Target, a bacterial LAGLIDADG homing endonuclease domain protein: MMGNTVGSQRNLTKRQKGILIGTLFGDGCLEKNGKNVRLRIEHGLKQKNYLLWKYNELRNLVAGKPRLVVGAVDNRTGKSYKRWHFSTFSLPKLNAYWYKFYRHKQKKIPKDILELLKLPLSLAVWFMDDGYKRNDCNALRINTDSFNNDEQKIVQKCLMRNFGIKSKLHRKGEYWNIYIPNSEAKKFCKIIKPFIIAELKYKISLTP

Starting binder, a 75-residue miniprotein: SRYRLRLSPSDARRVYRRFRKRYGFSIRIELIFDGRGRTVLLVLRDPRDDRDFLADLRRFHRHNRDRFRLRPLRR

The two are predicted to dock like this:
């Protein structure tokens, strides 16, 4: 088996750190696995190419090829929930990120977000994970409903300070989402456009 | 502990993504298609995790009442 100790000497490039940080604000998950930490990436069936992009960018850190995970099958329908998945080796270089992003086994906005979320690449990856354009206008949203109200305000401060992007909070029930108004959308898209993969370019296709 | 939610396809994926993002792989989450919608089967490892998780799930359910029913699985 590819052991976690085999991968212990692997380093992340600046680009790989940027992708890691971006996906940790989004869909990426860290897991303690023995002494060290591994990154686990999972995307739905229709996002295979996006998952493969992450896999290829992180390839020297990944223990095996992406797998199609097939969930429990309902005997009445024959259907199951299918997802693409890969994980990295358990790497000492990921330990610091675990302590920055996780408290009591729950993902939280890190206290030092201003030092972490600085690269346009990181913002682009987060948007590819959680972002979408509204159908009825050029405003953008980032699905941040896994974070509480205080965390959302910290994210807003980061977007303004690090990227110059004004944002609003849109409440949906007890949860909040980041809303990037029409007036800010063009600037936001300009920042991330160089890093958006081809199949996801529709997310930043603004109308005049 | 295990909980069954009867959800639309989009709500089931939203619940799955939300809890996967927040709790990672410390919890087990299954989507089971029951012919009328999707059912999330959640398996937790620690009763204390159940309490915090249930509070989060009840808050989510309270704001989406028209779209799902929260039921514990029968044992």
């Amino acid at each position: 088996m590819m052991g976690n100790t085999v991968g212990s000497q692997r380093n992340l490039t600046k680009r790989q750190k940027g992708i890691l940080i971006g996906t940790l604000f989004g869909d990426g998950c860290l897991e303690k696995n023995g002494k060290n930490v591994r990154l686990r990436i999972e995307h739905g069936l229709k996002q295979k190419n996006y998952l493969l992009w992450k896999y290829n960018e992180l390839r020297n850190l990944v223990a095996g090829k992406p797998r199609l995970v097939v969930g429990a099958v309902d005997n009445r329908t024959g259907k199951s929930y299918k997802r693409w998945h890969f994980s990295t080796f358990s790497l000492p270089k990921l330990n610091a990120y675990w302590y920055k992003f996780y408290r009591h086994k729950q993902k939280k906005i890190p206290k030092d977000i201003l030092e972490l979320l600085k690269l346009p690449l990181s913002l682009a990856v987060w948007f590819m994970d959680d972002g979408y354009k509204r159908n009825d206008c050029n405003a953008l949203r980032i699905n941040t409903d896994s974070f509480n109200n205080d965390e959302q305000k910290i994210v807003q401060k980061c977007l303004m300070r690090n990227f110059g992007i004004k944002s609003k909070l849109h409440r949906k029930g007890e949860y909040w989402n980041i809303y990037i108004p029409n007036s800010e959308a063009k600037k936001f898209c300009k920042i991330i456009k160089p890093f958006i993969i081809a199949e996801l370019k529709y997310k930043i296709s603004l109308t005049p | 502990s295990r909980y069954r939610l009867r959800l639309s396809p989009s709500d089931a994926r939203r619940v799955y993504r939300r809890f996967r993002k927040r709790y990672g792989f410390s919890i087990r989450i299954e989507l089971i298609f029951d012919g009328r919608g999707r059912t999330v089967l959640l398996v937790l490892r620690d009763p204390r995790d159940d309490r915090d998780f249930l509070a989060d799930l009840r808050r989510f359910h309270r704001h989406n009442r028209d779209r799902f029913r929260l039921r514990p699985l029968r044992r």

The binder's first helix lies across an acidic patch of the target formed by Asp27, Glu42 and Asp130. Its second strand runs along the target segment from Ala72 to Tyr81, and its second helix meets the target's Glu174 and Tyr175. Every structure and every verdict on binding here is computed, not measured. Each mutant is compared with the baseline, the best design so far.

## Mutant 1

F25H with D34E — predicted call: much worse. No reliable complex emerges. In the baseline, binder Phe25 rests against the target's Cys29 and Arg40, while binder Asp34 hydrogen-bonds through its backbone to target Asp74 and Arg76. A smaller, more polar ring may pack less well, though either swap could be responsible.

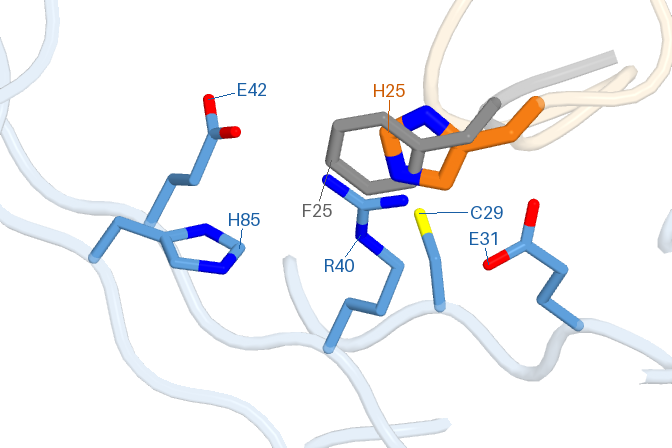
F25H beside target Cys29, Arg40, Glu42 and His85, with the old side chain gray, the new one orange and target residues blue. In every panel, a dashed line is a polar contact in that particular model; the text goes by what most predictions agree on, which may be fewer bonds.

## Mutant 2

For predicted binding, K21R with R59F is detrimental. Binder Arg21 keeps the lysine's salt bridge to target Asp130 and adds one to Asp27, but loses the hydrogen bond to Asn143's backbone. Binder Phe59 gives up the arginine's packing against target Glu174 and Tyr175. The extra charge pair apparently cannot cover these losses.

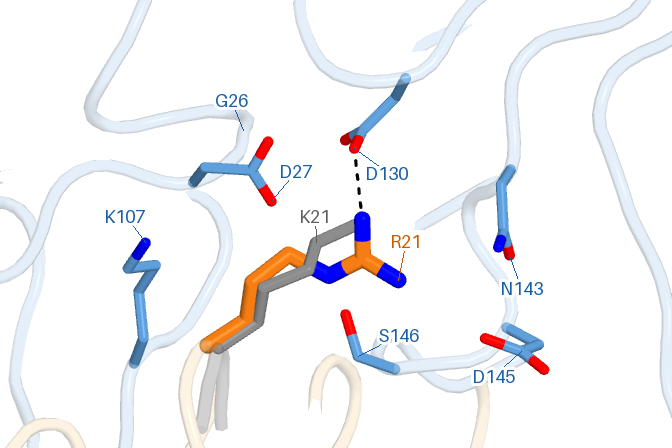
K21R among target Gly26, Asp27, Asp130 and Asn143.

## Mutant 3

Computationally, the binder carrying R17H and G24F binds far less favorably than the baseline. Its placement becomes uncertain. Binder Arg17 bridges the target's Asp27 and Asp130, a job ill suited to short, mostly neutral histidine. Replacing the binder's Gly24 may also strain its loop.

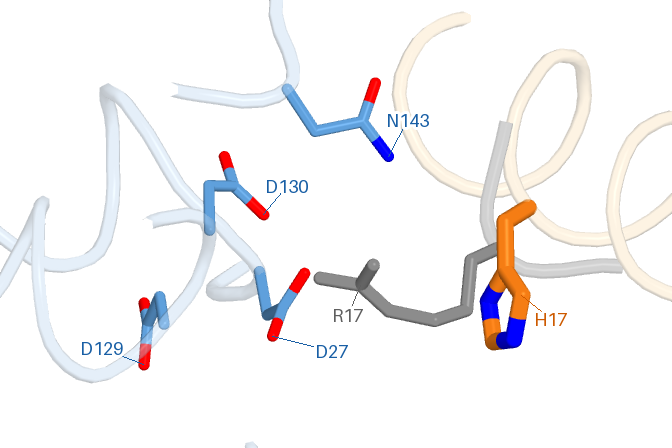
R17H near target Asp27, Asp129 and Asp130.

## Mutant 4

Y16R with D56P — predicted call: much worse. Binder Tyr16 hydrogen-bonds to both Glu42 and Arg83 of the target. Arginine pairs with the acid but brings positive charge close to Arg83. Proline may also distort the binder's second helix, where His63 loses its hydrogen bond to target Glu174.

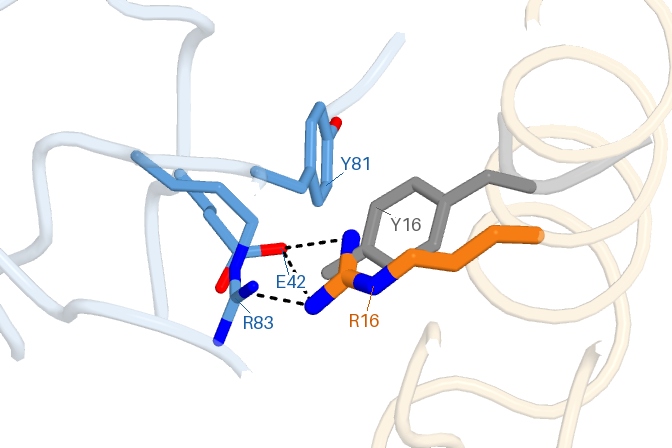
Y16R beside target Glu42, Tyr81 and Arg83.

## Mutant 5

For modelled binding, the set R14T, R22H, L31Q and R62N is detrimental. The binder sheds like-charge encounters with target Lys172 and Lys108, and Gln31 still lies against target Tyr81. However, binder Asn62 forfeits the salt bridge to target Glu174, and Phe33 slips off target Ser80 and Tyr81, perhaps outweighing that relief.

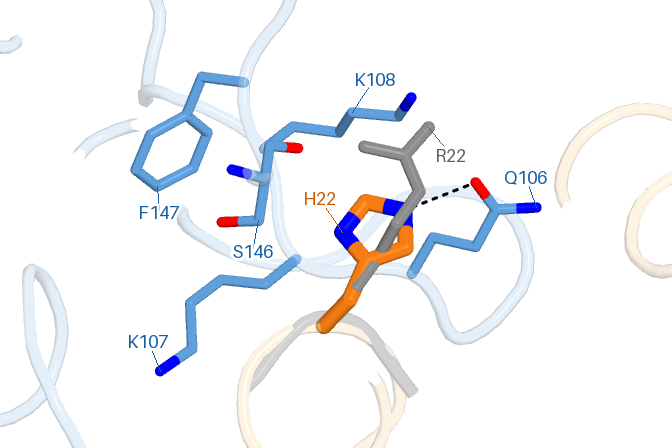
R22H near target Gln106, Lys107, Lys108 and Ser146.

## Mutant 6

In the calculations, the binder with G24K and R59F compares very poorly with the baseline. It finds no dependable position. R59F allowed a complex in mutant 2, so suspicion falls on G24K. Binder Gly24 only grazes target Cys29, suggesting that its value lies in its small size or backbone freedom.

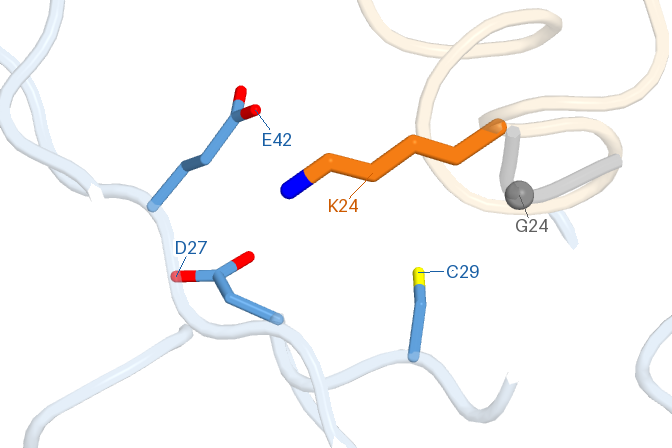
G24K near target Asp27, Cys29 and Glu42.

## Mutant 7

Y16M, F25L, L31R and F60Y — predicted call: much worse. With no trustworthy complex, the cause stays open. The binder loses the aromatic rings that face target Arg83 and Arg40, and all four swaps alter residues that touch the target.

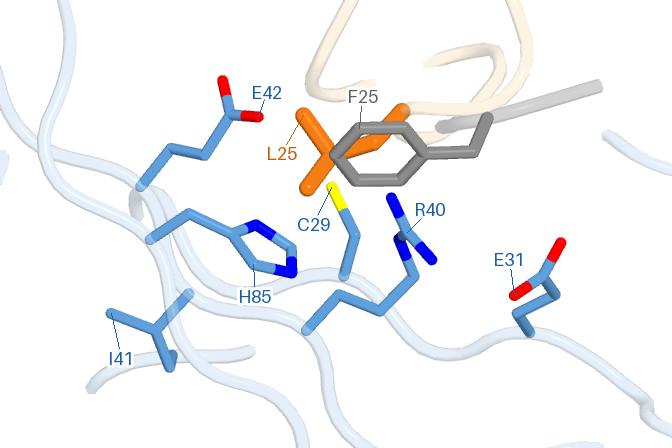
F25L beside target Cys29, Arg40, Glu42 and His85.

## Mutant 8

For predicted binding, combining R20W, G24L, F25E and G35H is strongly detrimental. The model cannot settle on a binding mode. The binder loses Arg20's salt bridge to target Glu42, the ring at position 25 and two loop glycines, any of which could matter.

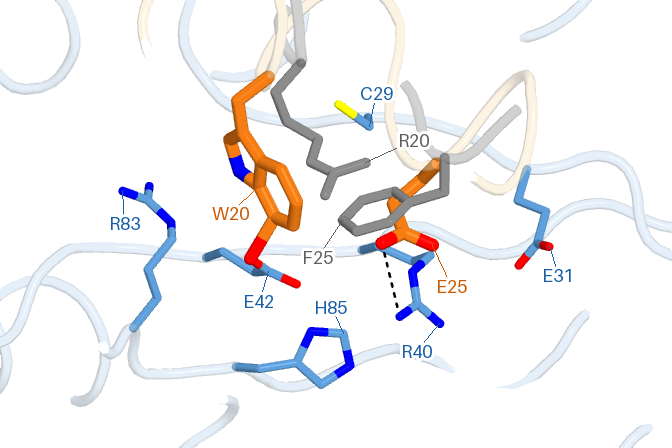
F25E and R20W near target Arg40, Glu42 and Arg83.

## Mutant 9

Computationally, the binder carrying D50N and H63R binds more favorably, and it becomes the baseline. The swapped residues explain little: binder position 50 makes no lasting contact before or after, and Arg63 merely brushes target Glu174, to which histidine hydrogen-bonded. Elsewhere, binder Asp11 and Arg14 now engage target Tyr175, so the gain may be indirect.

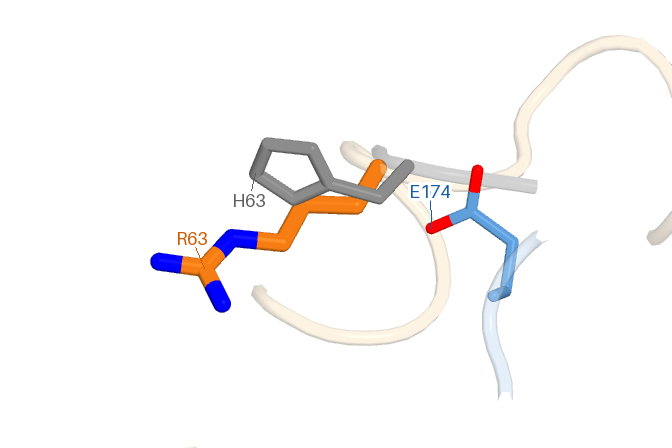
H63R beside target Glu174, with the old binder laid onto the new pose.

## Mutant 10

R4L with I29R — predicted call: much worse. No convincing complex forms, yet neither binder residue had a stable target contact to lose. Both lie in strands, so a disturbed binder fold is one possibility.

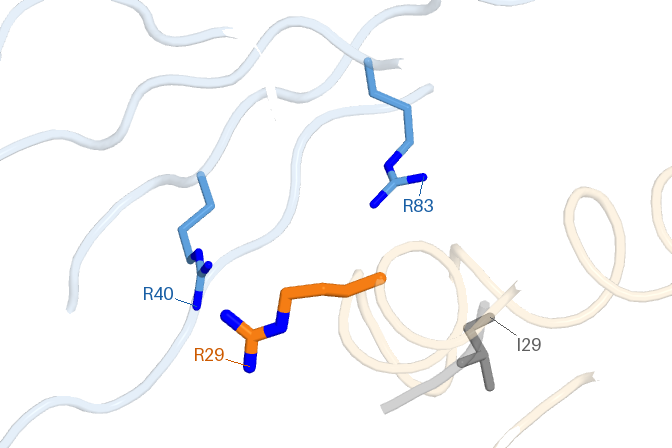
I29R with target Arg40 and Arg83, the mutant laid onto the earlier design's pose.

## Mutant 11

For modelled binding, D34N with R63Y is detrimental. Binder Asn34 preserves the backbone hydrogen bond to target Asp74, and Tyr63 adds packing against target Gly173 and Glu174. The cost may lie elsewhere: binder Asp11 and Arg14 release target Tyr175, and Arg14 loses its salt bridge to target Asp145.

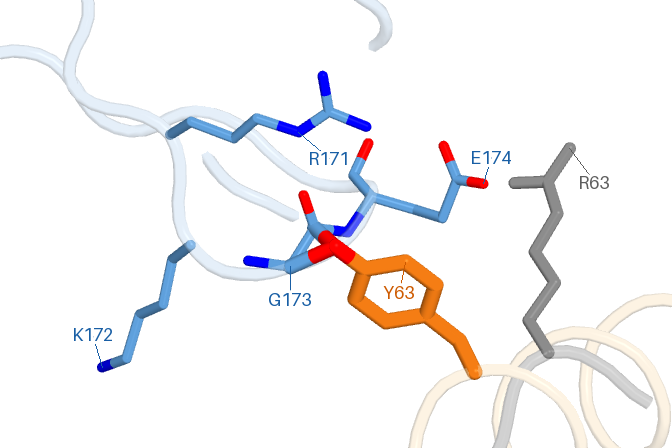
R63Y near target Gly173 and Glu174.

## Mutant 12

In the calculations, the binder with F33P and T39V compares favorably with the baseline and replaces it. Binder Pro33 retains phenylalanine's packing on target Lys79, Ser80 and Tyr81, though a backbone hydrogen bond to Thr77 disappears. Binder Val39 meets target Tyr81, which threonine did not steadily touch. Compact nonpolar groups seem to suit this ring.

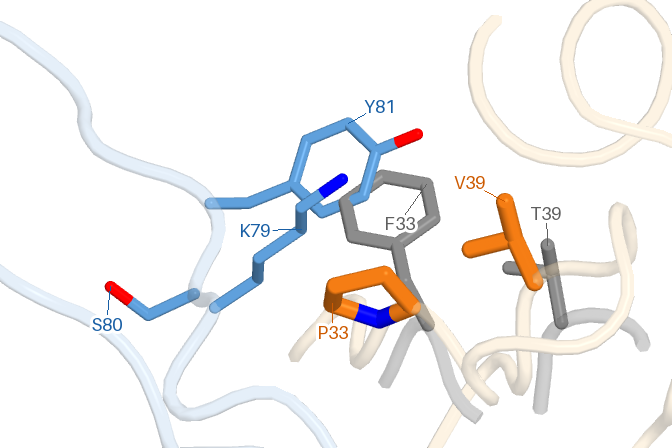
F33P and T39V beside target Lys79, Ser80 and Tyr81.

## Mutant 13

Y23F with N64D — predicted call: worse. Binder Phe23 lies against target Gln106 just as tyrosine does. Binder Asp64, however, loses asparagine's contact with target Glu174, plausibly because the two acids repel.

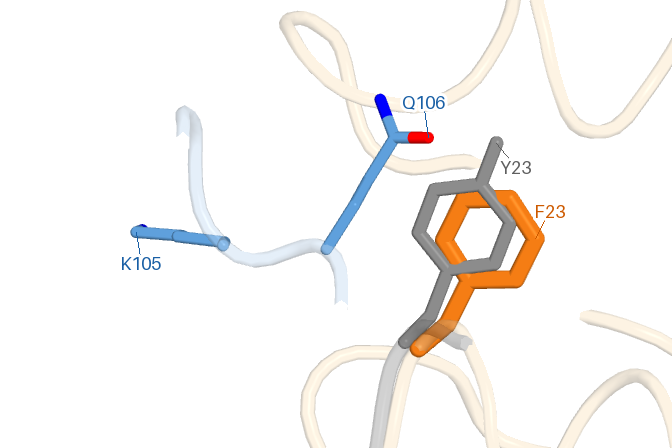
Y23F beside target Lys105 and Gln106.

## Mutant 14

For predicted binding, the set R13E, F25W, I32V and D52P is beneficial, and it is carried forward. Binder Glu13 forms a salt bridge with target Arg83, where arginine only skimmed Tyr81. Binder Trp25 spreads a larger ring over the same target residues as phenylalanine: Cys29, Arg40, Glu42 and His85. Binder Val32 keeps target Ala72 but leaves Asp74, while position 52 remains peripheral. The charge pair and larger ring are plausible contributors, though neither is tested alone.

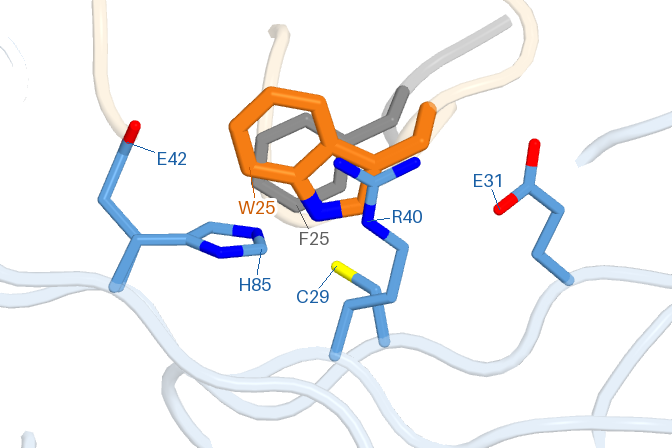
F25W against target Cys29, Arg40, Glu42 and His85.

## Mutant 15

Computationally, the binder carrying E13S, P33N, N50F and R67K binds far less favorably. Binder Ser13 loses the bridge to target Arg83, and Asn33 trades target Lys79 and Tyr81 for Asp74. In this baseline binder Asn50 hydrogen-bonds to the backbone of target Lys105, which phenylalanine's side chain cannot do. Position 67 has little contact either way.

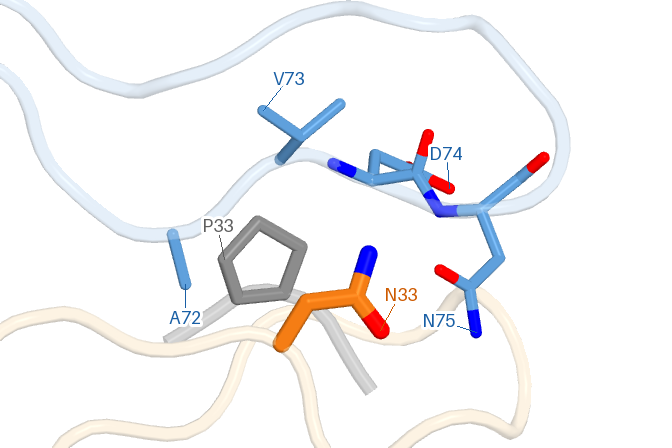
P33N near target Ala72 and Asp74, with the old binder laid onto the new pose.

## Mutant 16

Y16E with N50Y — predicted call: much worse. Binder Glu16 pairs with target Arg83, but Glu13 loses that partner, and tyrosine's contacts with target Glu42 vanish. Binder Tyr50 touches target Lys105 without asparagine's hydrogen bond. Together with mutant 4, this suggests that neither charge suits position 16, which faces both an acid and a base.

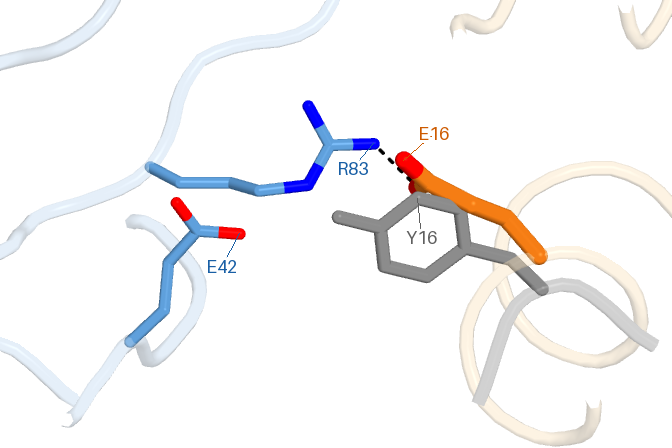
Y16E beside target Glu42 and Arg83.

## Mutant 17

For modelled binding, combining R14W, R22Q, Y23F and P52E is strongly detrimental. Binder Phe23 keeps target Gln106, Glu52 reaches target His104, and Gln22 still hydrogen-bonds to target Lys107 and Ser146. But binder Trp14 reduces the salt bridge with target Asp145 to a hydrogen bond, and Gln22 loses that acid's backbone. A weaker hold on Asp145 may explain the decline.

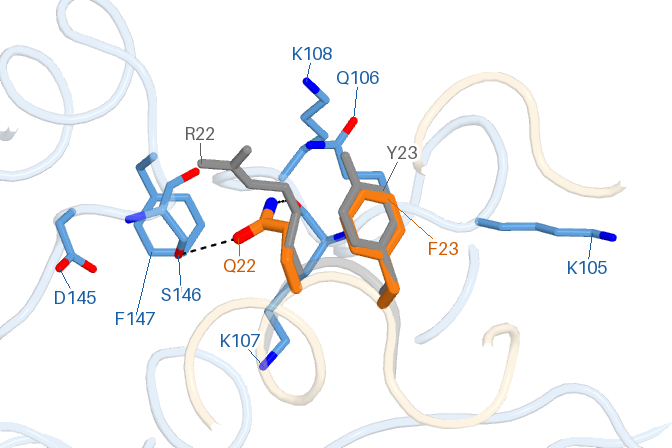
R22Q and Y23F near target Gln106, Lys107, Asp145 and Ser146.

## Mutant 18

In the calculations, the binder with K21R, W25P, S26D and P33R compares very poorly with the baseline. Binder Arg21 keeps the bridge to target Asp130, and position 26 stays marginal. Binder Pro25 still touches target Arg40 but uncovers Cys29, Glu42 and His85, while Arg33 leaves target Lys79. Lost packing is a likely cause.

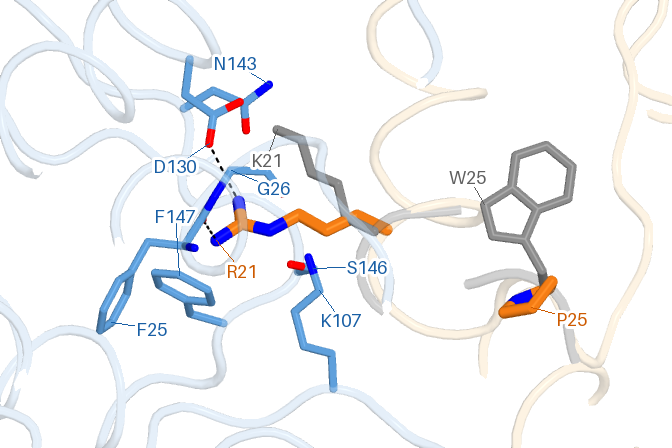
K21R and W25P near target Gly26, Lys107, Asp130 and Ser146.

## What the site asks for

The best design is mutant 14, which carries R13E, F25W, I32V, F33P, T39V, D50N, D52P and H63R. It has a confidently modelled interface and is predicted to bind far better than the starting binder.

Final sequence: SRYRLRLSPSDAERVYRRFRKRYGWSIRIELVPDGRGRVVLLVLRDPRDNRPFLADLRRFHRRNRDRFRLRPLRR

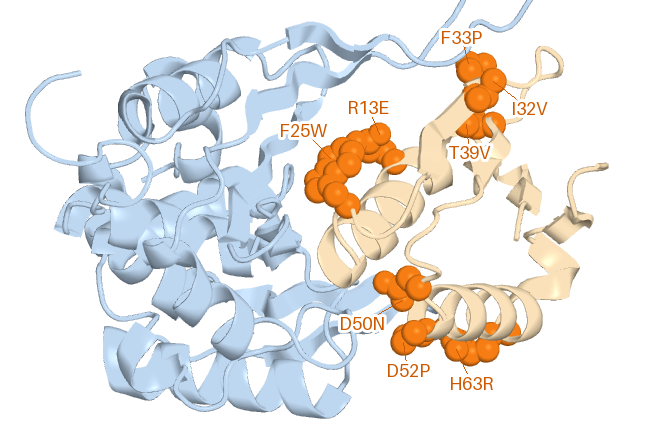
The whole final complex, with the target pale blue, the binder pale orange and side chains that differ from the start as orange spheres.

Because the swaps come in groups, each position's preference is an inference. The predictions favor a basic face on the binder's first helix: Arg14 for target Asp145, Arg17 and Lys21 for Asp27 and Asp130, and Arg20 for Glu42. Binder Glu13 answers target Arg83, with neutral, aromatic Tyr16 meeting both Glu42 and Arg83.

They also favor a large aromatic at binder position 25 over target Cys29 and Arg40, and nonpolar Leu31, Pro33 and Val39 around target Tyr81. At the edges, binder Asn50 bonds to target Lys105, while Arg63 and Asn64 hold target Glu174.

The models argue against replacing binder Gly24, shrinking the ring at position 25, putting a charge at 16 or a bulky ring at 50, and setting an acid beside target Glu174.